# Design review: a minibinder for (3R)-hydroxymyristoyl-ACP dehydratase

The starting design is a 72-residue minibinder that presents four strands to the (3R)-hydroxymyristoyl-ACP dehydratase of Cytophagales, an enzyme of fatty acid synthesis. All structures and binding effects described here are computed, and none has been measured.

Target sequence: MKLVPIHKGEELFRYIPQRPPFVLVDVLYEKGALHVVSGFTINKDNPLLERGLLTEGGLVENIAQTAALFAGVRFADQGLAVPIGYIAGIKDLEIKQLPAAGTSIYTRTTLTHDLVNIQVVEGEVFDEQDQLIARCELRIFIKGDE

Starting binder: EDYRRLSMPLRGLQATLIVSDEGRVLGLLLMDPEKKTARIVKVKVKIREDDIEIIFEDGTSEVVPKSEIPGF

Here is the predicted structure of the unmutated complex.
């Protein structure tokens, strides 16, 4: 697939609160009204590896940070302050495969319901062969602060 | 299977814990922003009515009230 980066590296810091070494998204590949697609290359020295594979917790964290990227893009591109969000729940988690160090993953988050202070987001992770390797539904509590 | 992603201070570090309501742990990430380090820690978790107990491999534990965990 020929994904073209929109933003990469430190350019993402305007959208997400995470900072090195805790950043699990490298690239913004797509942005739309209801979705984003992130990319992440799993370096061999990543602390979330176990036996050369990104752990289940690392995959969930990558999905969580991609959802934060979606929220950041949505608000910042409108000139609005990016709100603080908390994941209230992770539903229907399915992990089919753990990706190996030295490979890249692509993660889509799609807004499926936009309730008053809660967003429901579907997260999907794909490998370099475009195979779905993980999915879940996130319930995100949005703090409506100024 | 349903999980929670809990963020809390733990033993002077920043912790992210992914755990089911039954106590199954997908991961505990401990992060030290001052030293710019992170590590995965194996733990057992007991979820109780008003708190959680995080039990480390050395047998020591920490009890964290649910009221101190955002989004819990």
């Amino acid at each position: 697939m020929k994904l073209v980066p929109i933003h990469k590296g430190e350019e993402l810091f305007r959208y997400i609160p995470q900072r090195p070494p805790f950043v699990l998204v490298d690239v913004l590949y797509e942005k739309g009204a209801l979705h984003v697609v992130s990319g992440f290359t799993i370096n061999k020295d990543n602390p979330l590896l176990e036996r050369g594979l990104l752990t289940e917790g690392g995959l969930v964290e990558n999905i969580a940070q991609t959802a934060a990227l979606f929220a950041g893009v949505r608000f910042a591109d409108q000139g609005l302050a990016v709100p603080i969000g908390y994941i209230a729940g992770i539903k229907d988690l399915e992990i089919k495969q753990l990706p190996a160090a030295g490979t890249s993953i692509y993660t889509r988050t799609t807004l499926t319901h936009d309730l008053v202070n809660i967003q429901v987001v579907e997260g999907e992770v794909f490998d370099e062969q475009d195979q779905l390797i993980a999915r879940c539904e996130l319930r995100i509590f949005i703090k409506g602060d100024e | 299977e349903d999980y929670r992603r809990l963020s809390m201070p733990l033993r002077g570090l920043q912790a992210t814990l992914i755990v089911s309501d039954e106590g199954r742990v997908l991961g505990l990430l401990l992060m030290d922003p001052e030293k710019k380090t992170a590590r995965i820690v194996k733990v057992k978790v007991k979820i109780r009515e008003d708190d959680i107990e995080i039990i480390f491999e050395d047998g020591t534990s920490e009890v964290v009230p649910k009221s101190e965990i955002p989004g819990f």

The binder's first strand runs along a target strand, with Tyr3 hydrogen-bonded backbone to backbone with the target's Ile90 and Arg5 in a salt bridge with the target's Glu61. Binder residues Ile18 and Leu26 rest on the target helix that carries Glu56, Gly57 and Val60. The third and fourth strands cover the target's loop residues Pro21, Phe22, Pro47 and Leu48, while Pro70, in the binder's tail, meets the target's Tyr86.

Each variant is built on the best design so far, the incumbent, and compared with it. Mutations always refer to the binder.

Variant 1. Asp2Thr/Lys36Gly/Gly71Phe alters three separate sites. Asp2 forms a salt bridge with the target's Lys91 and a hydrogen bond to the Asp92 backbone, but also sits near Asp92's like charge. Lys36 leans on the target's Pro21, and Gly71 grazes Ala88. The modelled interface improves, and this becomes the incumbent. Thr2 keeps only nonpolar contact with Lys91, Gly36 hardly reaches Pro21, and the binder's Glu1 loses a backbone hydrogen bond to the target's Leu93. Phe71 settles against the target's Tyr86, Ala88 and Phe141. Covering that patch and removing a repulsion could both help, but their shares cannot be separated.

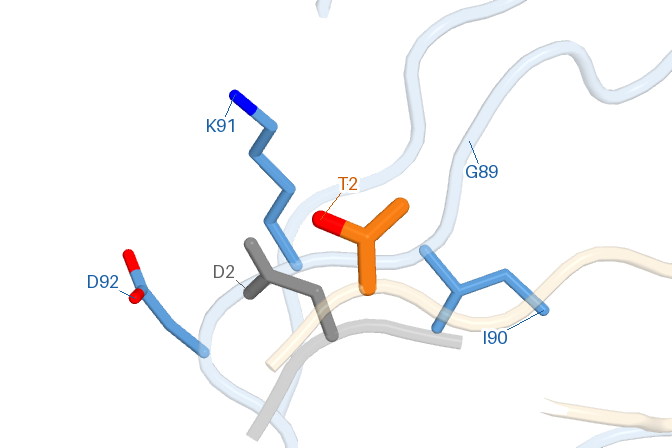
Asp2Thr beside the target's Gly89, Ile90, Lys91 and Asp92, with the old side chain gray, the new one orange and target residues blue. The close-ups each come from a single predicted structure, whose polar contacts are dashed; the text goes by what most predictions agree on, which may be fewer bonds.

Variant 2. Arg4Lys/Lys42Leu replaces two residues that only brush the target, at Ala88 and Glu50 respectively. The pair is predicted to be severely damaging and is dropped. The model can no longer place the binder reliably, which the slight original contacts do not explain.

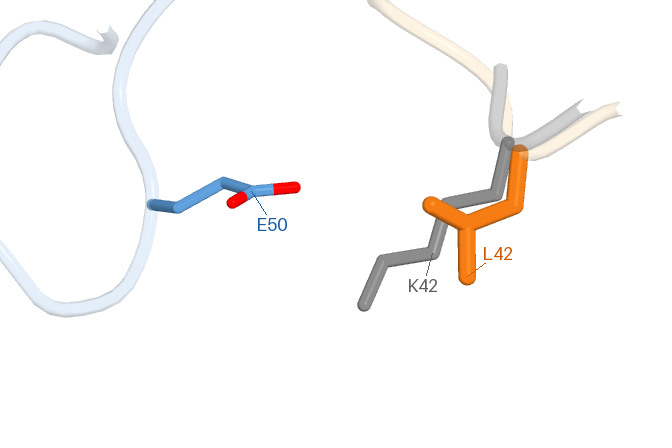
Lys42Leu near the target's Glu50, with the variant laid onto the earlier design's pose.

Variant 3. Ile40Pro/Phe71Pro puts proline where Ile40 meets the target's Leu48 and where Phe71 meets Tyr86, Ala88 and Phe141. The changes are predicted to be tolerated, with no clear gain, so the incumbent stays. Pro40 shifts its contact to Pro47, and Pro71 retains only Tyr86. Either a smaller nonpolar residue suffices at 71, or a gain at one site hides a loss at the other.

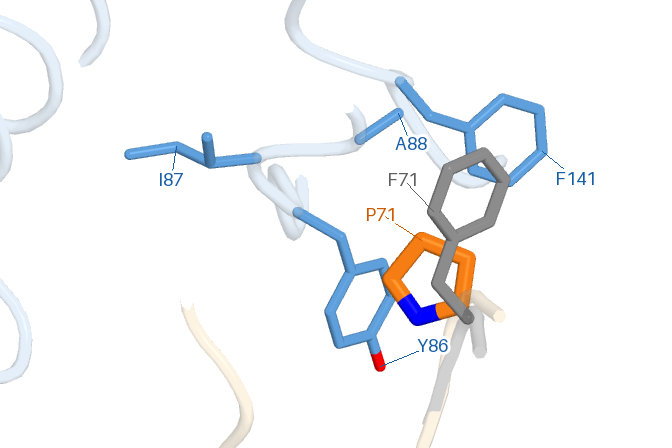
Phe71Pro with the target's Tyr86, Ile87, Ala88 and Phe141.

Variant 4. Pro9Glu changes a first-strand residue that has no lasting contact with the target. The variant is about level by the score and is not kept. Glu9 also stays clear of the target, so its charge presumably has little to act on.

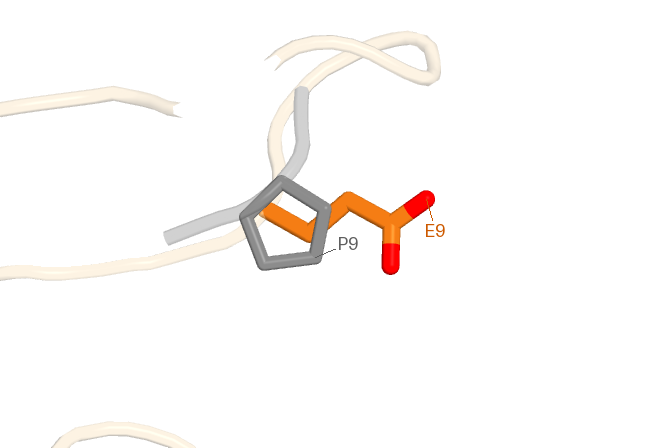
Pro9Glu, with no target residue close enough to be drawn.

Variant 5. Ile40Ala shortens the fourth-strand side chain lying against the target's Leu48. The result is expected to be a stronger binder and takes over as incumbent. Ala40 makes only glancing contact with Pro47 and Leu48. Since less contact does better here, the branched isoleucine may have been crowding this loop.

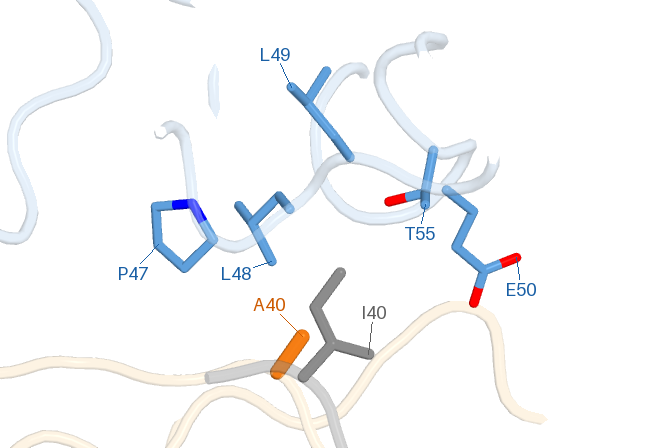
Ile40Ala beside the target's Pro47, Leu48, Leu49, Glu50 and Thr55.

Variant 6. Arg4Met/Pro70Met replaces Arg4, which skims the target's Ala88 and Ile90, and Pro70, which rests on Tyr86. The modelled interface deteriorates, and neither mutation is retained. Met4 has no steady contact, and Met70 scarcely reaches Tyr86. Proline's rigid ring may hold the tail in place better, although the loss of Arg4 could also be responsible.

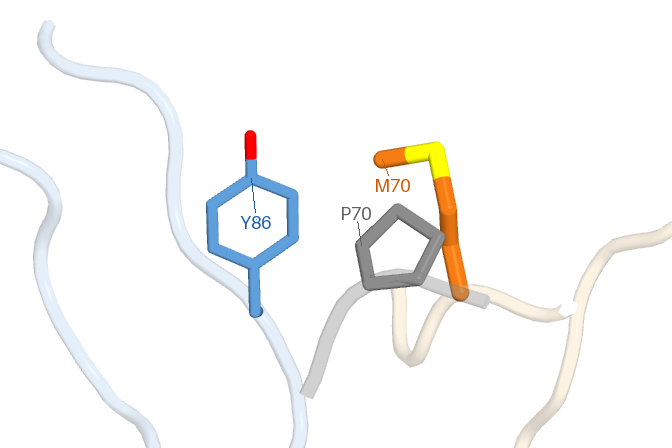
Pro70Met next to the target's Tyr86.

Variant 7. Thr16Ile changes a second-strand residue in faint contact with the target's Phe22 and Glu61. The mutation is predicted to be advantageous and is carried forward. Ile16 now sits firmly against Phe22. Isoleucine keeps the branching that suits a strand while replacing the hydroxyl with hydrocarbon, probably a better neighbour for an aromatic ring.

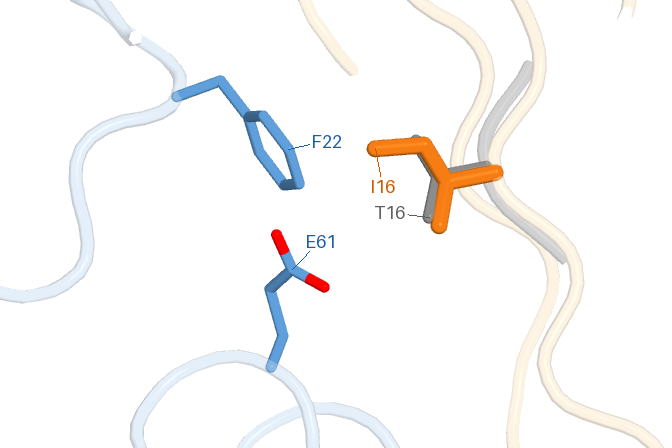
Thr16Ile with the target's Phe22 and Glu61.

Variant 8. Ile18Met/Phe71Asn alters Ile18, on the target's Gly57 and Val60, and Phe71, on Tyr86 and Phe141. This variant is far less likely to bind, by the model, and is discarded. Met18 extends its contacts to Glu61, but Asn71 loses Phe141, and the binder's Pro70 comes off Tyr86. A polar amide may loosen the tail from the aromatic patch, though Met18 cannot be cleared of blame.

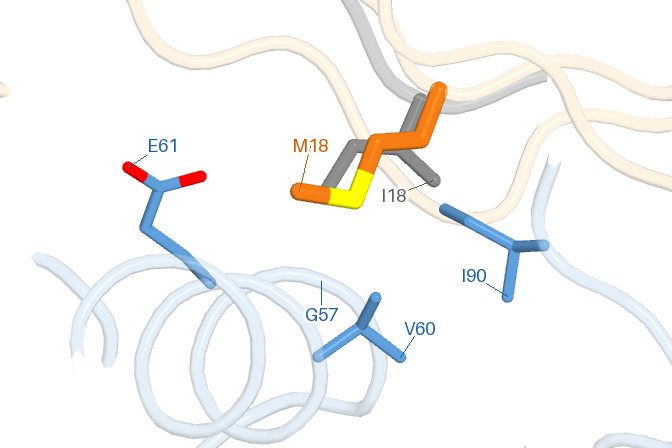
Ile18Met with the target's Gly57, Val60, Glu61 and Ile90.

Variant 9. Glu1Ala/Arg5Gln/Leu26Lys spans two strands and the terminus. Glu1 lightly touches the target's Ile90, Lys91 and Asp92; Arg5 pairs with Glu61 and lies on Ile87; Leu26 rests on Glu56 and makes a backbone hydrogen bond to Gly57. The variant is inferior by the score and is set aside. The binder adopts a different pose, with Ala1 bonded to the backbone of the target's Ile95 and Gln5 against Ile90. Lys26 still meets Glu56 but forms no salt bridge. Losing the charge pair with Glu61 may let the binder slide.

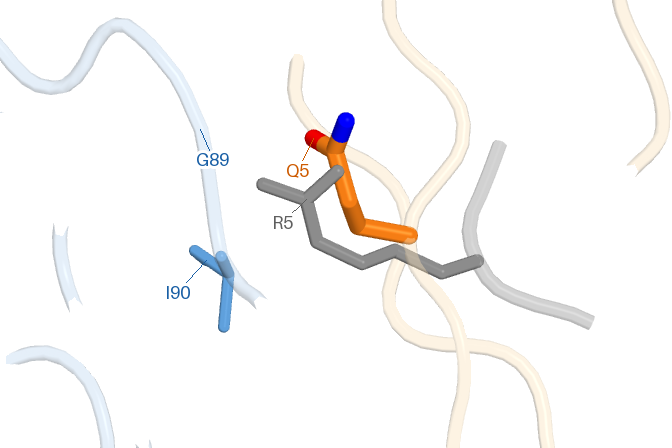
Arg5Gln near the target's Gly89 and Ile90, with the old binder laid onto the new pose.

Variant 10. Tyr3Trp/Leu26Ala/Ala38Arg changes Tyr3, which bonds to the target's Ile90 backbone and lies on Ile90 and Leu93; Leu26, on Glu56 and Gly57; and Ala38, just within reach of Pro21 and Pro47. The modelled interface deteriorates sharply, and the incumbent stands. No dependable pose emerges. Stripping a side chain off the helix while pushing a long charged one toward the prolines could be the cause, but no mutation is isolated.

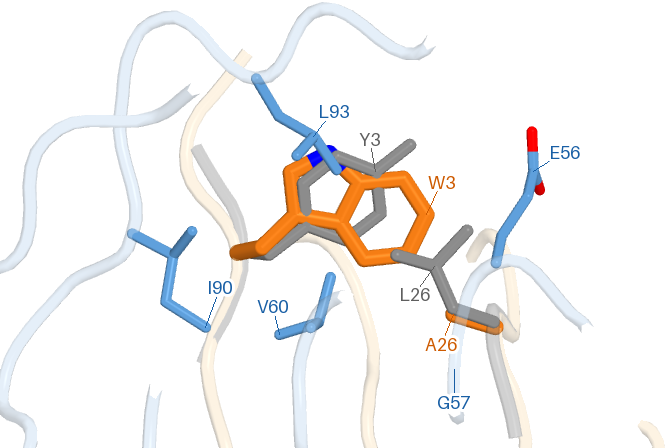
Tyr3Trp and Leu26Ala with the target's Glu56, Gly57, Val60, Ile90 and Leu93, the variant laid onto the earlier design's pose.

Variant 11. Gly36Leu adds a side chain where the binder grazes the target's Pro21. This is expected to be a weaker binder, so Gly36 stays. Leu36 gets no better hold on Pro21. The binder's Ala38 gains contact with Phe22 and Pro47, and Phe71 with Ala88, but Ile16 and Leu29 both leave Phe22. With these neighbours, the added bulk seems to shift the sheet unhelpfully.

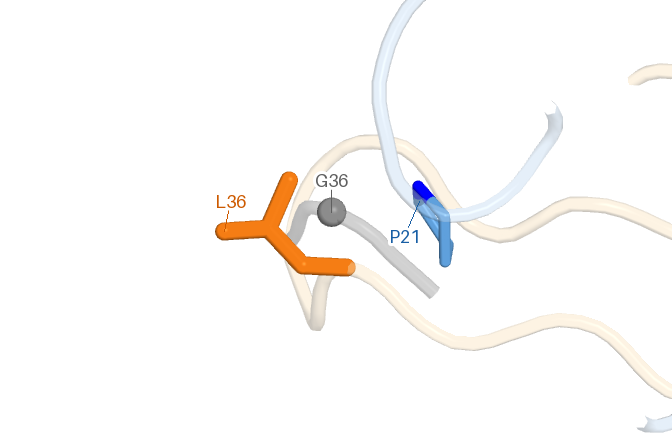
Gly36Leu beside the target's Pro21.

Variant 12. Ala40Val enlarges the residue that skims the target's Pro47 and Leu48. The mutation is predicted to be damaging and is not adopted. Val40 restores contact with Leu48, and the binder's Ala38 gains Pro47, yet neither pays off. Both valine and isoleucine now trail alanine, suggesting that this spot dislikes branching close to the backbone.

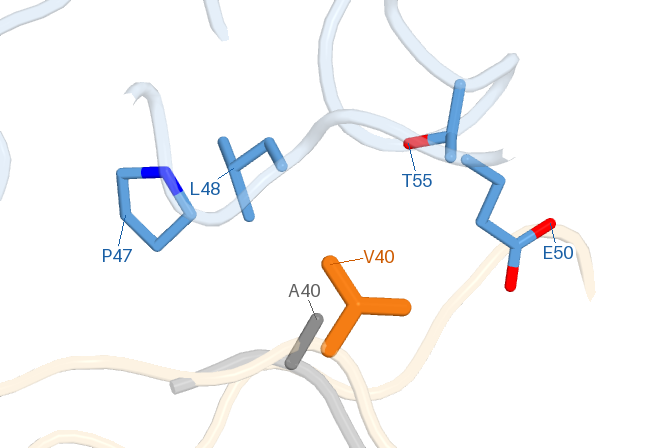
Ala40Val with the target's Pro47, Leu48, Glu50 and Thr55.

Variant 13. Gly27Ala/Leu29Met changes two third-strand residues: Gly27 has no consistent target contact, and Leu29 lies on the target's Phe22 and Leu48. The variant is superior by the score and becomes the incumbent. Ala27 brushes Leu48 and Gly57, while Met29 adds Pro47 to the earlier contacts. Elsewhere, the binder's Ile16 leaves Phe22, and Ile18 and Leu26 lose their links to Gly57. The gain may reflect fuller coverage of the nonpolar loops, or alanine steadying a strand better than glycine.

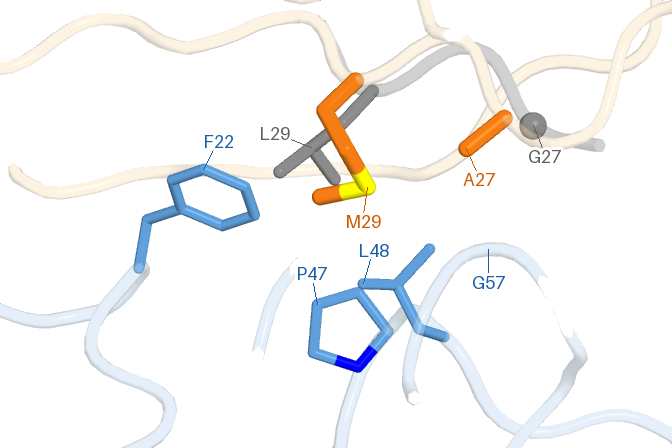
Leu29Met and Gly27Ala with the target's Phe22, Pro47, Leu48 and Gly57.

Variant 14. Tyr3Trp/Ile18Tyr/Pro70Asp replaces the residues on the target's Ile90 and Leu93, on Val60, and on Tyr86, respectively. The combination is less likely to bind, by the model, and is dropped. Trp3 preserves the tyrosine's contacts, and Tyr18 adds Ile90 and a hydrogen bond to Glu61. However, Asp70 has no stable contact, and the binder's Met29 loses Pro47. Releasing Tyr86 is a plausible cost, though the larger rings may also fit poorly.

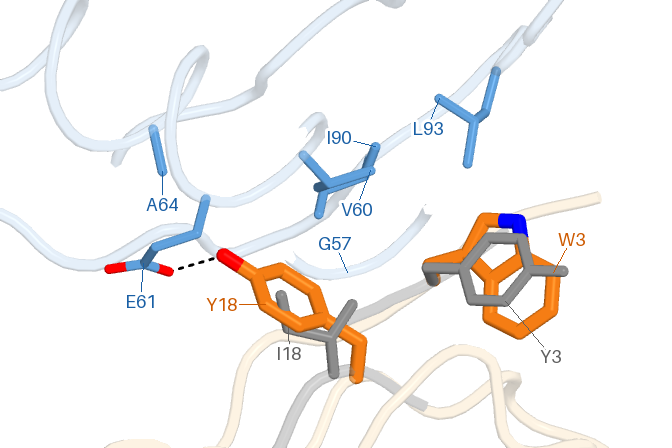
Ile18Tyr and Tyr3Trp with the target's Gly57, Val60, Glu61, Ala64, Ile90 and Leu93.

Variant 15. Phe71Asp puts a carboxylate in place of the ring lying on the target's Tyr86 and Phe141. The result is expected to be a much weaker binder, and Phe71 remains. Asp71 reaches only Tyr86. That was also true of Pro71 in the tolerated variant 3, so the likely problem is a charged group on a nonpolar surface, beyond the lost contact itself.

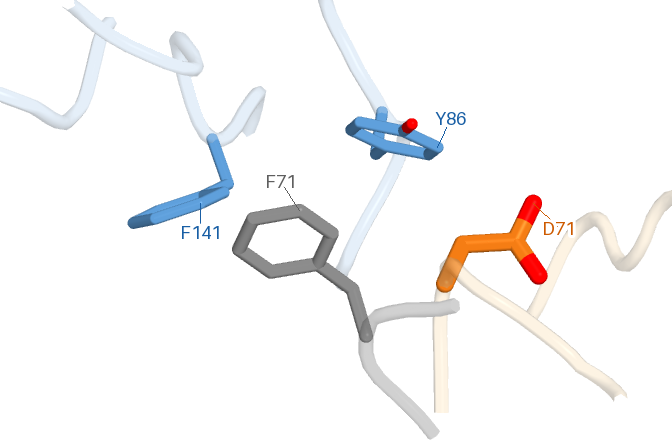
Phe71Asp with the target's Tyr86 and Phe141.

Variant 16. Met29Gln swaps the side chain spanning the target's Phe22, Pro47 and Leu48 for a polar one of similar length. The modelled interface deteriorates markedly, so Met29 stays. Gln29 keeps only a faint touch on Leu48, and a new contact between the binder's Ala38 and Phe22 does not compensate. An amide is probably costly to bury among these nonpolar residues.

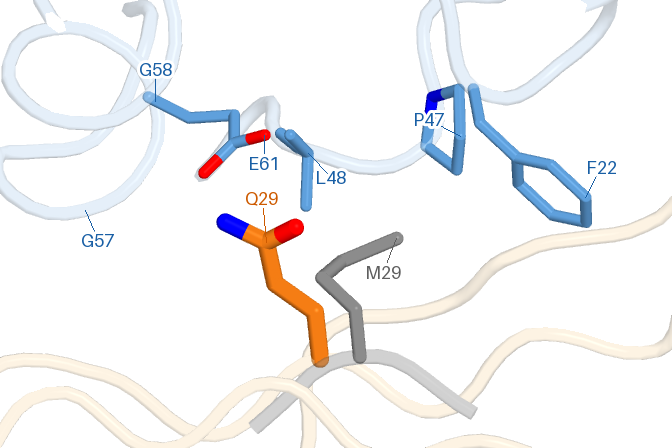
Met29Gln with the target's Phe22, Pro47, Leu48, Gly57, Gly58 and Glu61.

Variant 17. Thr2Asn/Ala38Lys alters Thr2, against the target's Lys91, and Ala38, at the fringe of Pro21, Phe22 and Pro47. The pair is inferior by the score and is not kept. Asn2 still meets Lys91, and Lys38 presses on Pro21 and Phe22, while the binder's Met29 trades Pro47 for Glu61. The lysine may disturb this nonpolar cluster, though asparagine's weaker preference for strands could contribute.

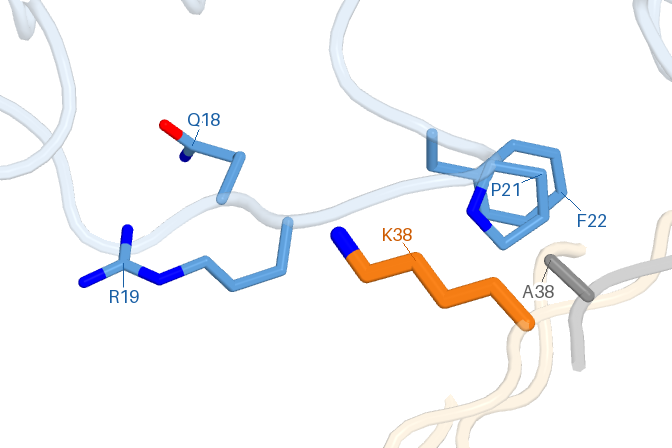
Ala38Lys with the target's Gln18, Arg19, Pro21 and Phe22.

Variant 18. Arg5Tyr/Ile18Val/Arg39Lys changes Arg5, on the target's Glu61 and Ile87; Ile18, on Val60; and Arg39, which just reaches Pro47. The set is predicted to be heavily damaging, leaving the incumbent in place. Tyr5 lies on Ile87 and Ile90 but offers Glu61 only a neutral hydrogen bond. Val18 hardly meets Val60, and Lys39 stays marginal. The binder's Thr2 and Met29 also lose Lys91 and Pro47, respectively. The missing salt bridge and thinner contact with the helix are both credible causes.

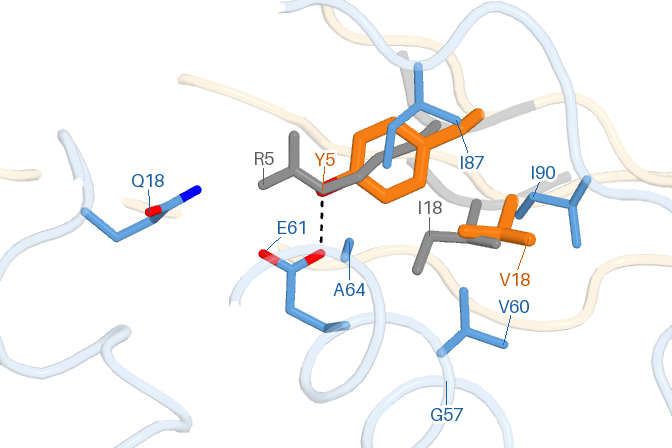
Arg5Tyr and Ile18Val with the target's Gln18, Gly57, Val60, Glu61, Ala64, Ile87 and Ile90.

Variant 19. Met29Val/Gly36Leu shortens the residue on the target's Phe22, Pro47 and Leu48 and enlarges the one grazing Pro21. This variant is more likely to bind, by the model, and becomes the incumbent. Val29 holds Phe22 and Leu48, Leu36 lightly touches Pro20 and Pro21, and the binder's Ala38 closes onto Pro21 and Phe22. Gly36Leu was unfavorable alone in variant 11, when Gly27 and Leu29 were present. A compact valine may leave room for the shift that Leu36 brings, but Met29Val is never tested separately.

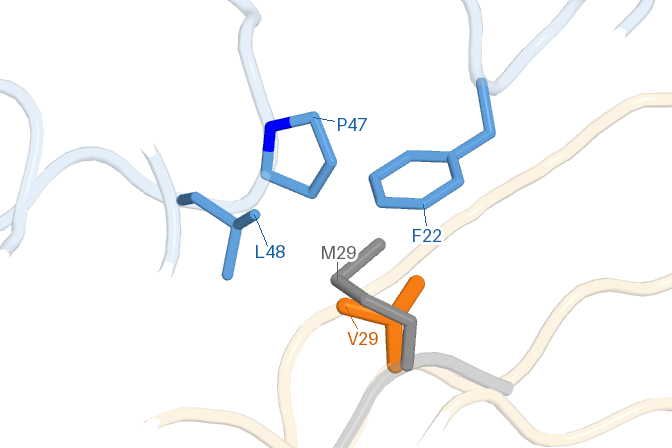
Met29Val with the target's Phe22, Pro47 and Leu48.

Variant 19 is the best design overall. It is far superior to the start by the score, and its interface is predicted with confidence. It carries Asp2Thr/Thr16Ile/Gly27Ala/Leu29Val/Lys36Leu/Ile40Ala/Gly71Phe, and its Arg24 forms a salt bridge with the target's Glu56.

Final binder: ETYRRLSMPLRGLQAILIVSDEGRVLALVLMDPEKLTARAVKVKVKIREDDIEIIFEDGTSEVVPKSEIPFF

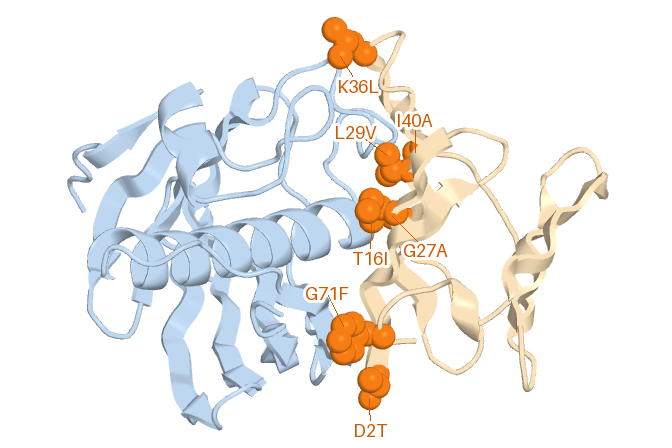
The final complex, with the target pale blue, the binder pale orange and side chains that differ from the start as orange spheres.

Against this target, the predictions most clearly favor nonpolar side chains on two patches. Binder position 29 covers the target's Phe22 and Leu48, alongside Met31 on Phe22, and accepts leucine, methionine or valine. Phe71 covers the target's Tyr86 and Phe141, helped by Pro70. Single polar substitutions, glutamine at 29 or aspartate at 71, bring large predicted losses.

Along the target's strand and helix, the favored designs keep Tyr3 paired with Ile90, Arg5 bridged to Glu61, Ile18 on Val60 and Leu26 on Glu56. Every variant that replaces one of these binder residues fares worse, but always with other mutations present, so their individual importance is less certain.

Near the target's loops, the predictions favor a close fit over added bulk: isoleucine rather than threonine at binder position 16, alanine at 40, and probably alanine at 38. They argue against valine or isoleucine at 40 and, more tentatively, long basic residues at 38. Leucine at 36 is best judged together with positions 27 and 29, since its effect may depend on those neighbours.